Client: A leucine on one strand of the target, a bacterial DUF1851 domain-containing protein, touches every CDR of my nanobody.

The target is: MFFNENIVIEYSEDLYNDFIMQLGGKRFGHGLFNSFSKDNVKKWTEIVSEAYPEFQNLFKIFGYDWLGRCFGIDLRKSTYGNILMFEIGTNDVLEIPCTFDKFLNEEIPLYADACLAKSFFDEWMNNFGKSIVYGRCAGYKVPLFLGGEDIVNNLEDSDMEVYWSVLTQVKSKL

The starting nanobody is: EVQLVESGGGLVQAGGSLRLSCVASGITGGLNYMAWYRQPPGNERDWVATIFGGRLTYADSVKGRFTVSRDNAKNTLYLQMNSLEPEDTATYYCWDMRNRIWGQGTLVTVSS

Predicted starting complex, target first:
Amino acid sequence: MFFNENIVIEYSEDLYNDFIMQLGGKRFGHGLFNSFSKDNVKKWTEIVSEAYPEFQNLFKIFGYDWLGRCFGIDLRKSTYGNILMFEIGTNDVLEIPCTFDKFLNEEIPLYADACLAKSFFDEWMNNFGKSIVYGRCAGYKVPLFLGGEDIVNNLEDSDMEVYWSVLTQVKSKL
Amino acid sequence: EVQLVESGGGLVQAGGSLRLSCVASGITGGLNYMAWYRQPPGNERDWVATIFGGRLTYADSVKGRFTVSRDNAKNTLYLQMNSLEPEDTATYYCWDMRNRIWGQGTLVTVSS
Repeated sequence: MFFNENIVIEYSEDLYNDFIMQLGGKRFGHGLFNSFSKDNVKKWTEIVSEAYPEFQNLFKIFGYDWLGRCFGIDLRKSTYGNILMFEIGTNDVLEIPCTFDKFLNEEIPLYADACLAKSFFDEWMNNFGKSIVYGRCAGYKVPLFLGGEDIVNNLEDSDMEVYWSVLTQVKSKL
Repeated sequence: EVQLVESGGGLVQAGGSLRLSCVASGITGGLNYMAWYRQPPGNERDWVATIFGGRLTYADSVKGRFTVSRDNAKNTLYLQMNSLEPEDTATYYCWDMRNRIWGQGTLVTVSS
């Protein structure tokens, strides 16, 4: 069950394609997690690849979270591997050791605190009183790789493309 | 090279306590992106707890009973397990999210 135990999705033989076709371009949990639409997958693959050129052609992007972190299926071993989290604010690529099916049906619904920092999201919403609109994120005012603090006061409602473009340029000069 | 070595597992009666250690070597950037997982006999590996950018989070099944801590001077991550139940029987692993490496695991058996 994707993100909602009451939703049953009929699957073909490719869960990724079924996810993008049926649940792409949607906002979940007041902006906690957002799926890419079919039309956005190509663009966001290019944006993430520009920020992390060592991963070009080595992932299948599928969504982003409220902190503007992008998520993809790892393709470095030529089959669907674990989940990669591209965290532009730390200049890191982190791995969540689960399959795409488990990420959608277990990690997000049951363990959002671990994978999506749900408690931090709740703190941000309590301080600013608003959910995050699709295409936006709570981006770091000062990225953590430049010494910014990982606190709500260092976050601001940001456009996803602008946020990634700016931080990609900043990290390229490191 | 990054290496993770878990220890502290063993046999304990229900209601008892154990403290697991995960000693890290070769880590850059400290113990900021680490997790504990466990694999019950004959089952898949399950998430237990995470340090993510300095934030501690716990699976609902262990919240209030398990506590993660770290000692940066010793490059060691700890899992304090209290009020153990037979359902906690598993091999426990630490995971480094940045370096993408597992430890070898330490077995915890909780007898009823």

How do they meet?

Consultant: That is target Leu94. CDR3 lies along its strand, framework aromatics cover target Pro97, Tyr111 and Ala114, and CDR2 reaches target Asp113 and Asp150. Numbering is sequential along each chain, not an antibody scheme. All structures and binding effects here are computed, not measured. Each step modifies the template, the best design so far.

Client: What comes of changing CDR2 phenylalanine 52 to aspartate, glycine 53 to arginine and threonine 57 to serine?

Consultant: The variant is predicted to bind much more tightly and becomes the template. Where glycine had no steady contact, Arg53 forms salt bridges with target Glu87 and Asp150 and rests against Leu144, despite the nearby positive Arg69. Asp52 gives up the ring's packing against target Arg69, Met85 and Leu94, while Ser57 still meets target Asp113. The salt bridges plausibly help, but no substitution is isolated.

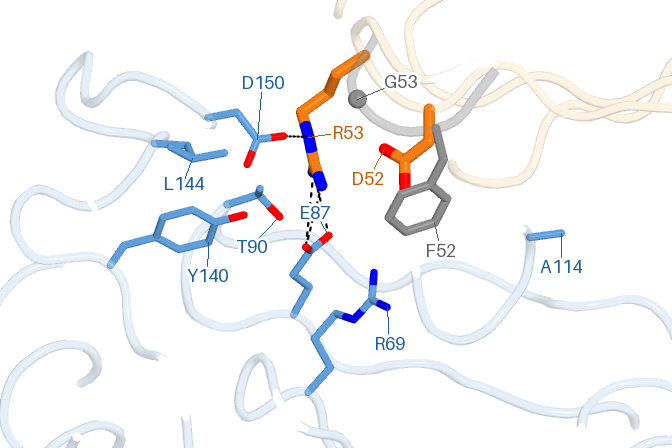
Glycine 53 to arginine and phenylalanine 52 to aspartate, with old side chains gray, new ones orange, and target residues including Arg69, Glu87 and Asp150 blue. Here and below, any dashes link polar atoms that lie close in one sampled model; the text goes by what most predictions agree on, which may be fewer bonds.

Client: And CDR1 tyrosine 33 to leucine, with CDR3 arginine 98 to proline and arginine 100 to tyrosine?

Consultant: The calculation strongly disfavors this, and gives no reliable pose. In the template, Tyr33 hydrogen-bonds to target Asp92, Arg98 pairs with that same carboxylate, and Arg100 bonds to the target's Val93 backbone. Losing these could matter, as could proline's constraint on the loop.

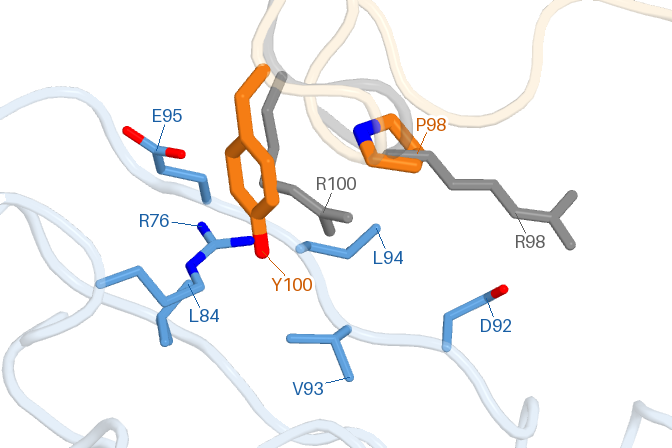
Arginine 100 to tyrosine and arginine 98 to proline, overlaid on the template's pose near target Arg76 and Asp92.

Client: What about arginine 53 to glycine, with CDR3 methionine 97 to arginine and arginine 98 to glutamine?

Consultant: Predicted binding is much weaker, and the placement is uncertain. The salt bridges of binder positions 53 and 98 are removed, and a charge replaces the methionine lying against target Leu94. Any of these might be responsible.

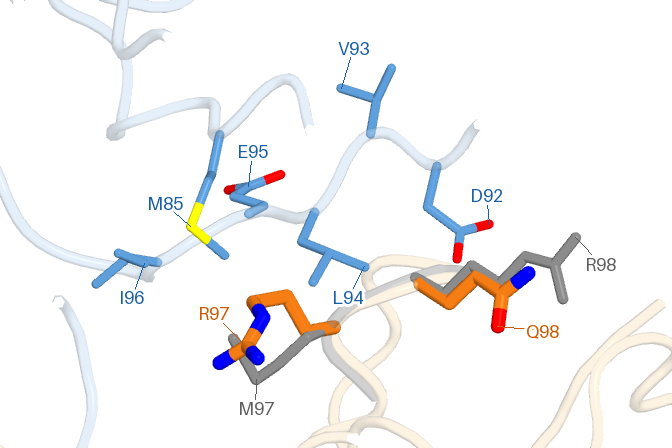
Methionine 97 to arginine and arginine 98 to glutamine, overlaid on the template's pose near target Asp92, Leu94 and Glu95.

Client: Suppose CDR2 arginine 55 goes to tryptophan and leucine 56 to isoleucine, with arginine 98 to valine?

Consultant: That is heavily disfavored, with no dependable complex. Binder Arg55 lies against target Phe120 and pairs with Asp150, a charge pairing tryptophan cannot supply. Leu56 only grazes target Asp113, so the arginines are the likelier losses.

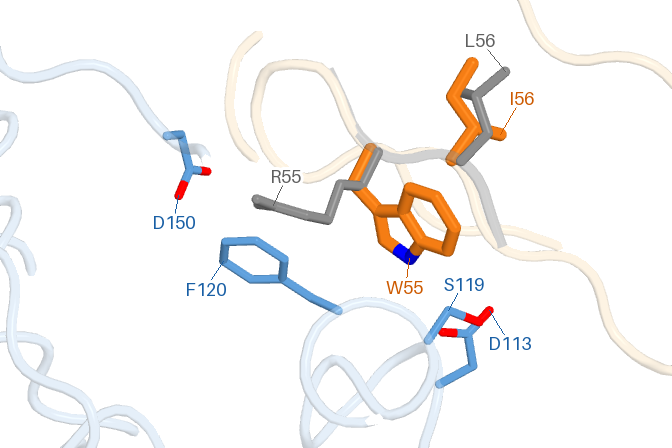
Arginine 55 to tryptophan and leucine 56 to isoleucine, overlaid on the template's pose near target Asp113, Phe120 and Asp150.

Client: And arginine 98 to glycine alone?

Consultant: It is predicted to bind far more weakly, without a settled pose. Glycine cannot reproduce the salt bridge to target Asp92 or the side-chain packing against Leu94, and this template apparently depends on that support.

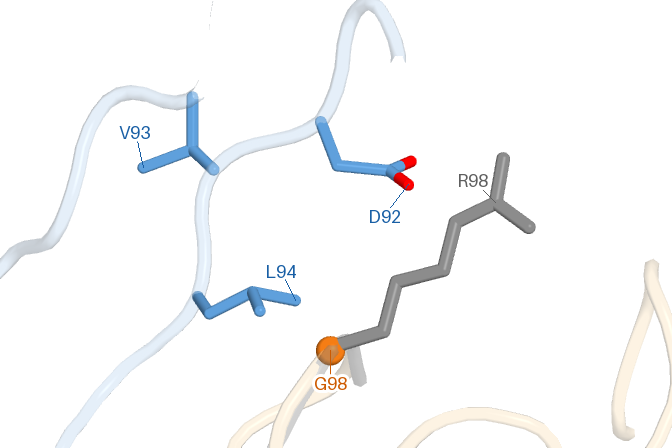
Arginine 98 to glycine, overlaid on the template's pose beside target Asp92, Val93 and Leu94.

Client: How does serine 57 to lysine fare?

Consultant: The calculation strongly disfavors it and cannot place the binder reliably. Serine touches target Asp113, so a positive charge might seem suitable. The contacts do not explain this result.

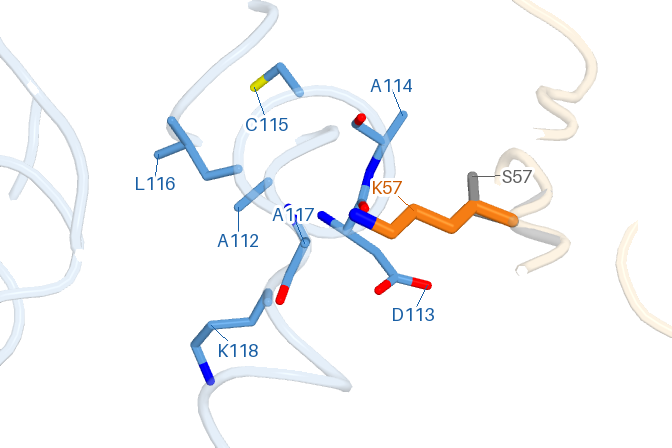
Serine 57 to lysine, overlaid on the template's pose near target Asp113, Ala114 and Lys118.

Client: What of serine 57 to aspartate, methionine 97 to glutamine and arginine 98 to asparagine?

Consultant: Much weaker binding is predicted, again with no trustworthy pose. Aspartate would face the like-charged target Asp113, glutamine offers Leu94 a more polar partner, and asparagine cannot form a salt bridge with Asp92. Their effects cannot be separated.

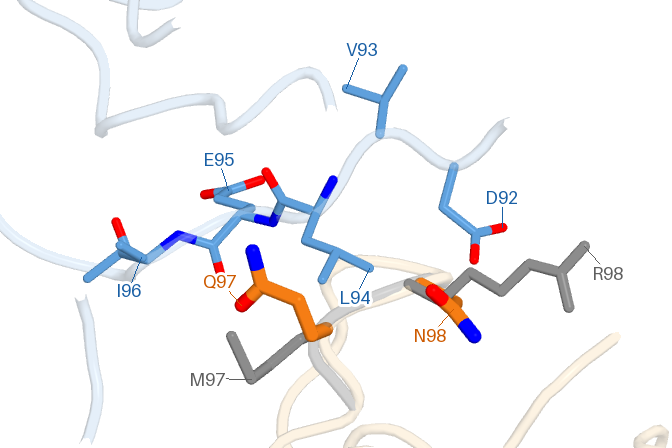
Methionine 97 to glutamine and arginine 98 to asparagine, overlaid on the template's pose along target Asp92 to Ile96.

Client: And arginine 100 to phenylalanine?

Consultant: This is predicted to bind more tightly and is carried forward. The arginine hydrogen-bonds to the target's Val93 backbone but sits near target Arg76, another positive charge. The neutral ring instead lies against Arg76, Val93, Leu94 and Glu95. Less repulsion and broader packing probably outweigh the lost bond.

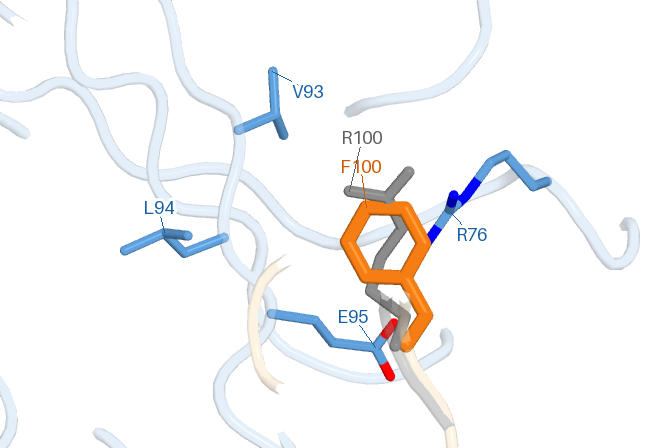
Arginine 100 to phenylalanine beside target Arg76, Val93, Leu94 and Glu95.

Client: What happens with arginine 55 to leucine, serine 57 to proline and phenylalanine 100 to tyrosine?

Consultant: The set is strongly disfavored by the calculation, and its pose is unresolved. Leucine cannot pair with target Asp150, proline may distort CDR2, and tyrosine adds a hydroxyl that may not fit by the target strand. None can be singled out.

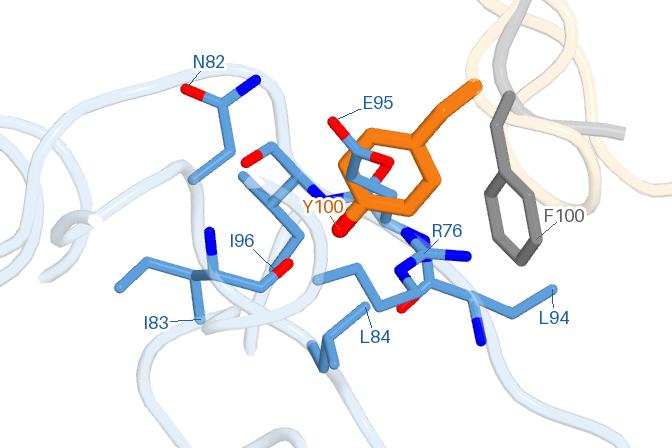
Phenylalanine 100 to tyrosine, overlaid on the template's pose near target Arg76, Leu94 and Glu95.

Client: And arginine 53 to leucine, serine 57 to tyrosine and arginine 98 to glycine?

Consultant: The calculation favors this combination, making it the template. Leu53 only brushes target Leu144 and Asp150, and Gly98 hardly reaches the target strand, so both lose their salt bridges. Tyr57, however, covers target Ala114 as well as Asp113, and Phe100 gains target Phe55. Glycine 98 is strongly disfavored in the earlier template, so perhaps aromatic packing now compensates, though this step does not isolate a cause.

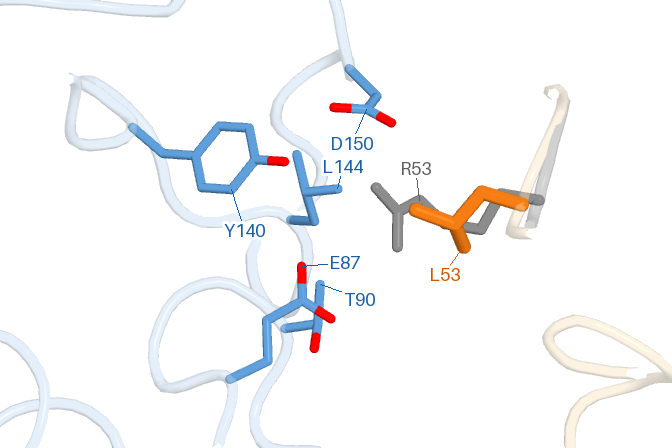
Arginine 53 to leucine near target Glu87, Leu144 and Asp150.

Client: What about leucine 53 to glycine, tyrosine 57 to serine and phenylalanine 100 to arginine?

Consultant: Binding is expected to be far weaker, and no clear pose emerges. Both rings go, and a positive charge would return beside target Arg76. This fits the idea that a binder lacking Arg98 relies on those aromatics.

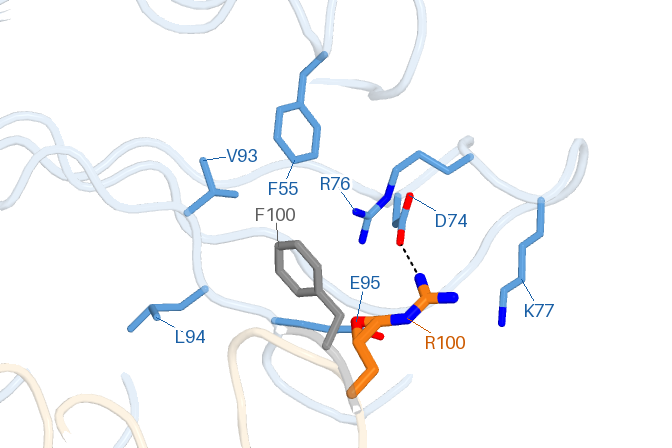
Phenylalanine 100 to arginine near target Phe55, Arg76 and Glu95.

Client: Suppose arginine 55 goes to isoleucine, tyrosine 57 to leucine and phenylalanine 100 to isoleucine?

Consultant: That variant is predicted to bind much more weakly. It also sits elsewhere, with Ile55 on target Leu15 and Asp18, Leu57 on target Tyr11, and Ile100 on target Phe28, Gly29 and Leu32. Hydrophobicity alone seems insufficient to hold the original site.

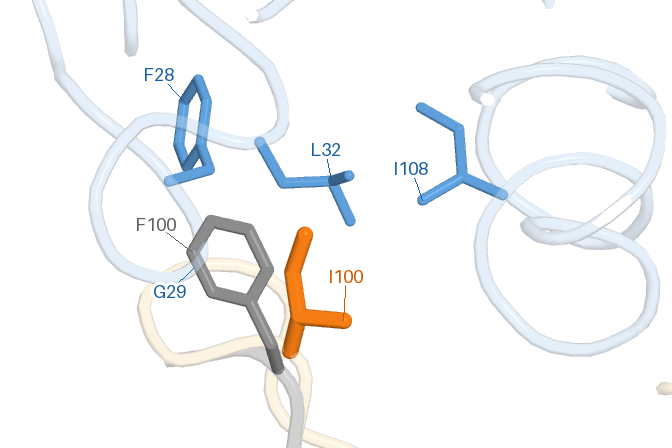
Phenylalanine 100 to isoleucine, with the template overlaid on the variant's pose near target Phe28, Gly29 and Leu32.

Client: And arginine 55 to histidine, tyrosine 57 to glutamine and phenylalanine 100 to glutamate?

Consultant: These are heavily disfavored, leaving no credible modelled arrangement. Glutamate might in principle pair with target Arg76, but the step removes both packing rings and the arginine that pairs with target Asp150, probably a greater cost.

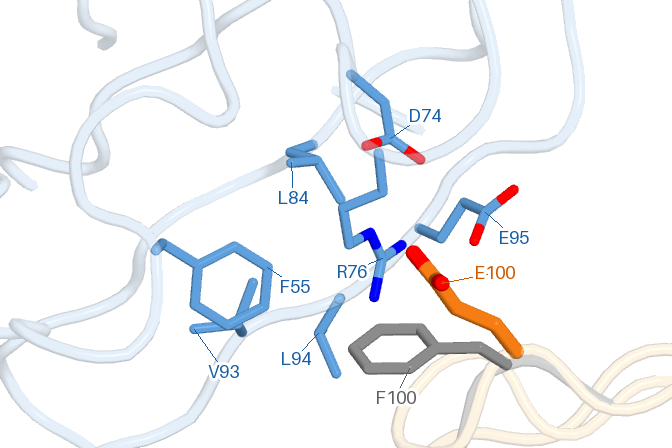
Phenylalanine 100 to glutamate, overlaid on the template's pose near target Phe55, Arg76 and Glu95.

Client: How about glycine 98 to phenylalanine?

Consultant: Predicted binding weakens greatly. The ring does reach target Asp92 and Leu94, but the binder shifts: Tyr57 loses target Ala114, and Phe100 loses target Phe55 and Val93. Local packing appears to come at the expense of the fit elsewhere.

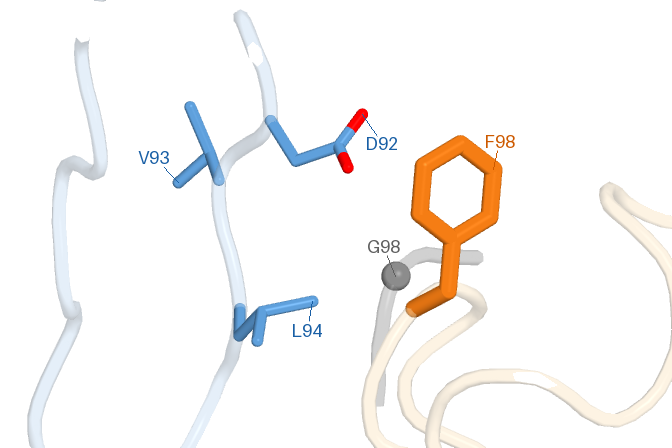
Glycine 98 to phenylalanine beside target Asp92, Val93 and Leu94.

Client: And tyrosine 57 to leucine alone?

Consultant: It is predicted to bind more weakly. Leucine keeps target Asp113 but misses Ala114, and binder Phe100 loses target Phe55. This isolates a benefit of tyrosine over leucine, probably through its reach across the helix.

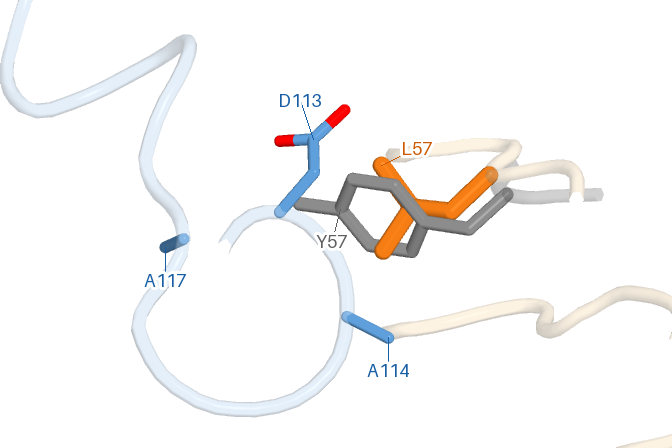
Tyrosine 57 to leucine beside target Asp113, Ala114 and Ala117.

Client: Which design comes out best overall?

Consultant: The one carrying phenylalanine 52 to aspartate, glycine 53 to leucine, threonine 57 to tyrosine, arginine 98 to glycine and arginine 100 to phenylalanine. It is predicted to bind much more tightly than the start, with a confidently modelled interface.

Its sequence is: EVQLVESGGGLVQAGGSLRLSCVASGITGGLNYMAWYRQPPGNERDWVATIDLGRLYYADSVKGRFTVSRDNAKNTLYLQMNSLEPEDTATYYCWDMGNFIWGQGTLVTVSS

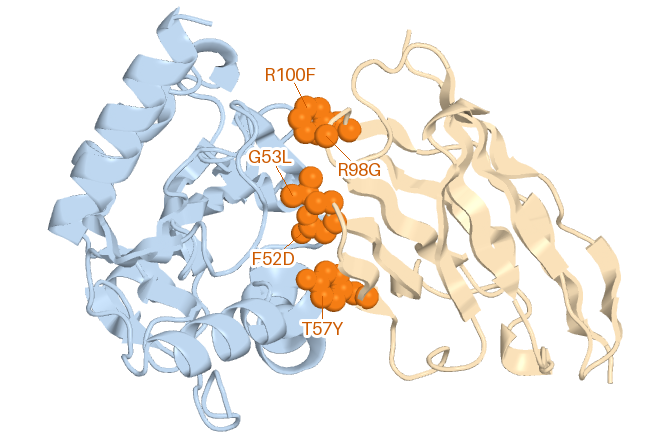
The whole complex, with the target pale blue, the binder pale orange and side chains that differ from the start as orange spheres.

Client: So what does this target want from a binder?

Consultant: The predictions favor covering the target strand around Leu94. Binder Tyr33 packs there and hydrogen-bonds to target Asp92, while binder Trp95 and Met97 bond to the target's Glu95 backbone. In the framework, Tyr37 and Trp102 cover target Pro97, and Trp47 meets target Tyr111 and Ala114, though none of these aromatics is varied.

They also favor phenylalanine at binder position 100, tyrosine at 57 and, less certainly, arginine at 55 facing target Asp150, which is only ever replaced alongside other residues. Position 98 depends on context: arginine matters in the earlier template, while glycine is accommodated alongside Leu53, Tyr57 and Phe100. The calculation argues against arginine at 100 beside target Arg76, lysine or leucine at 57, and a bulky ring at 98.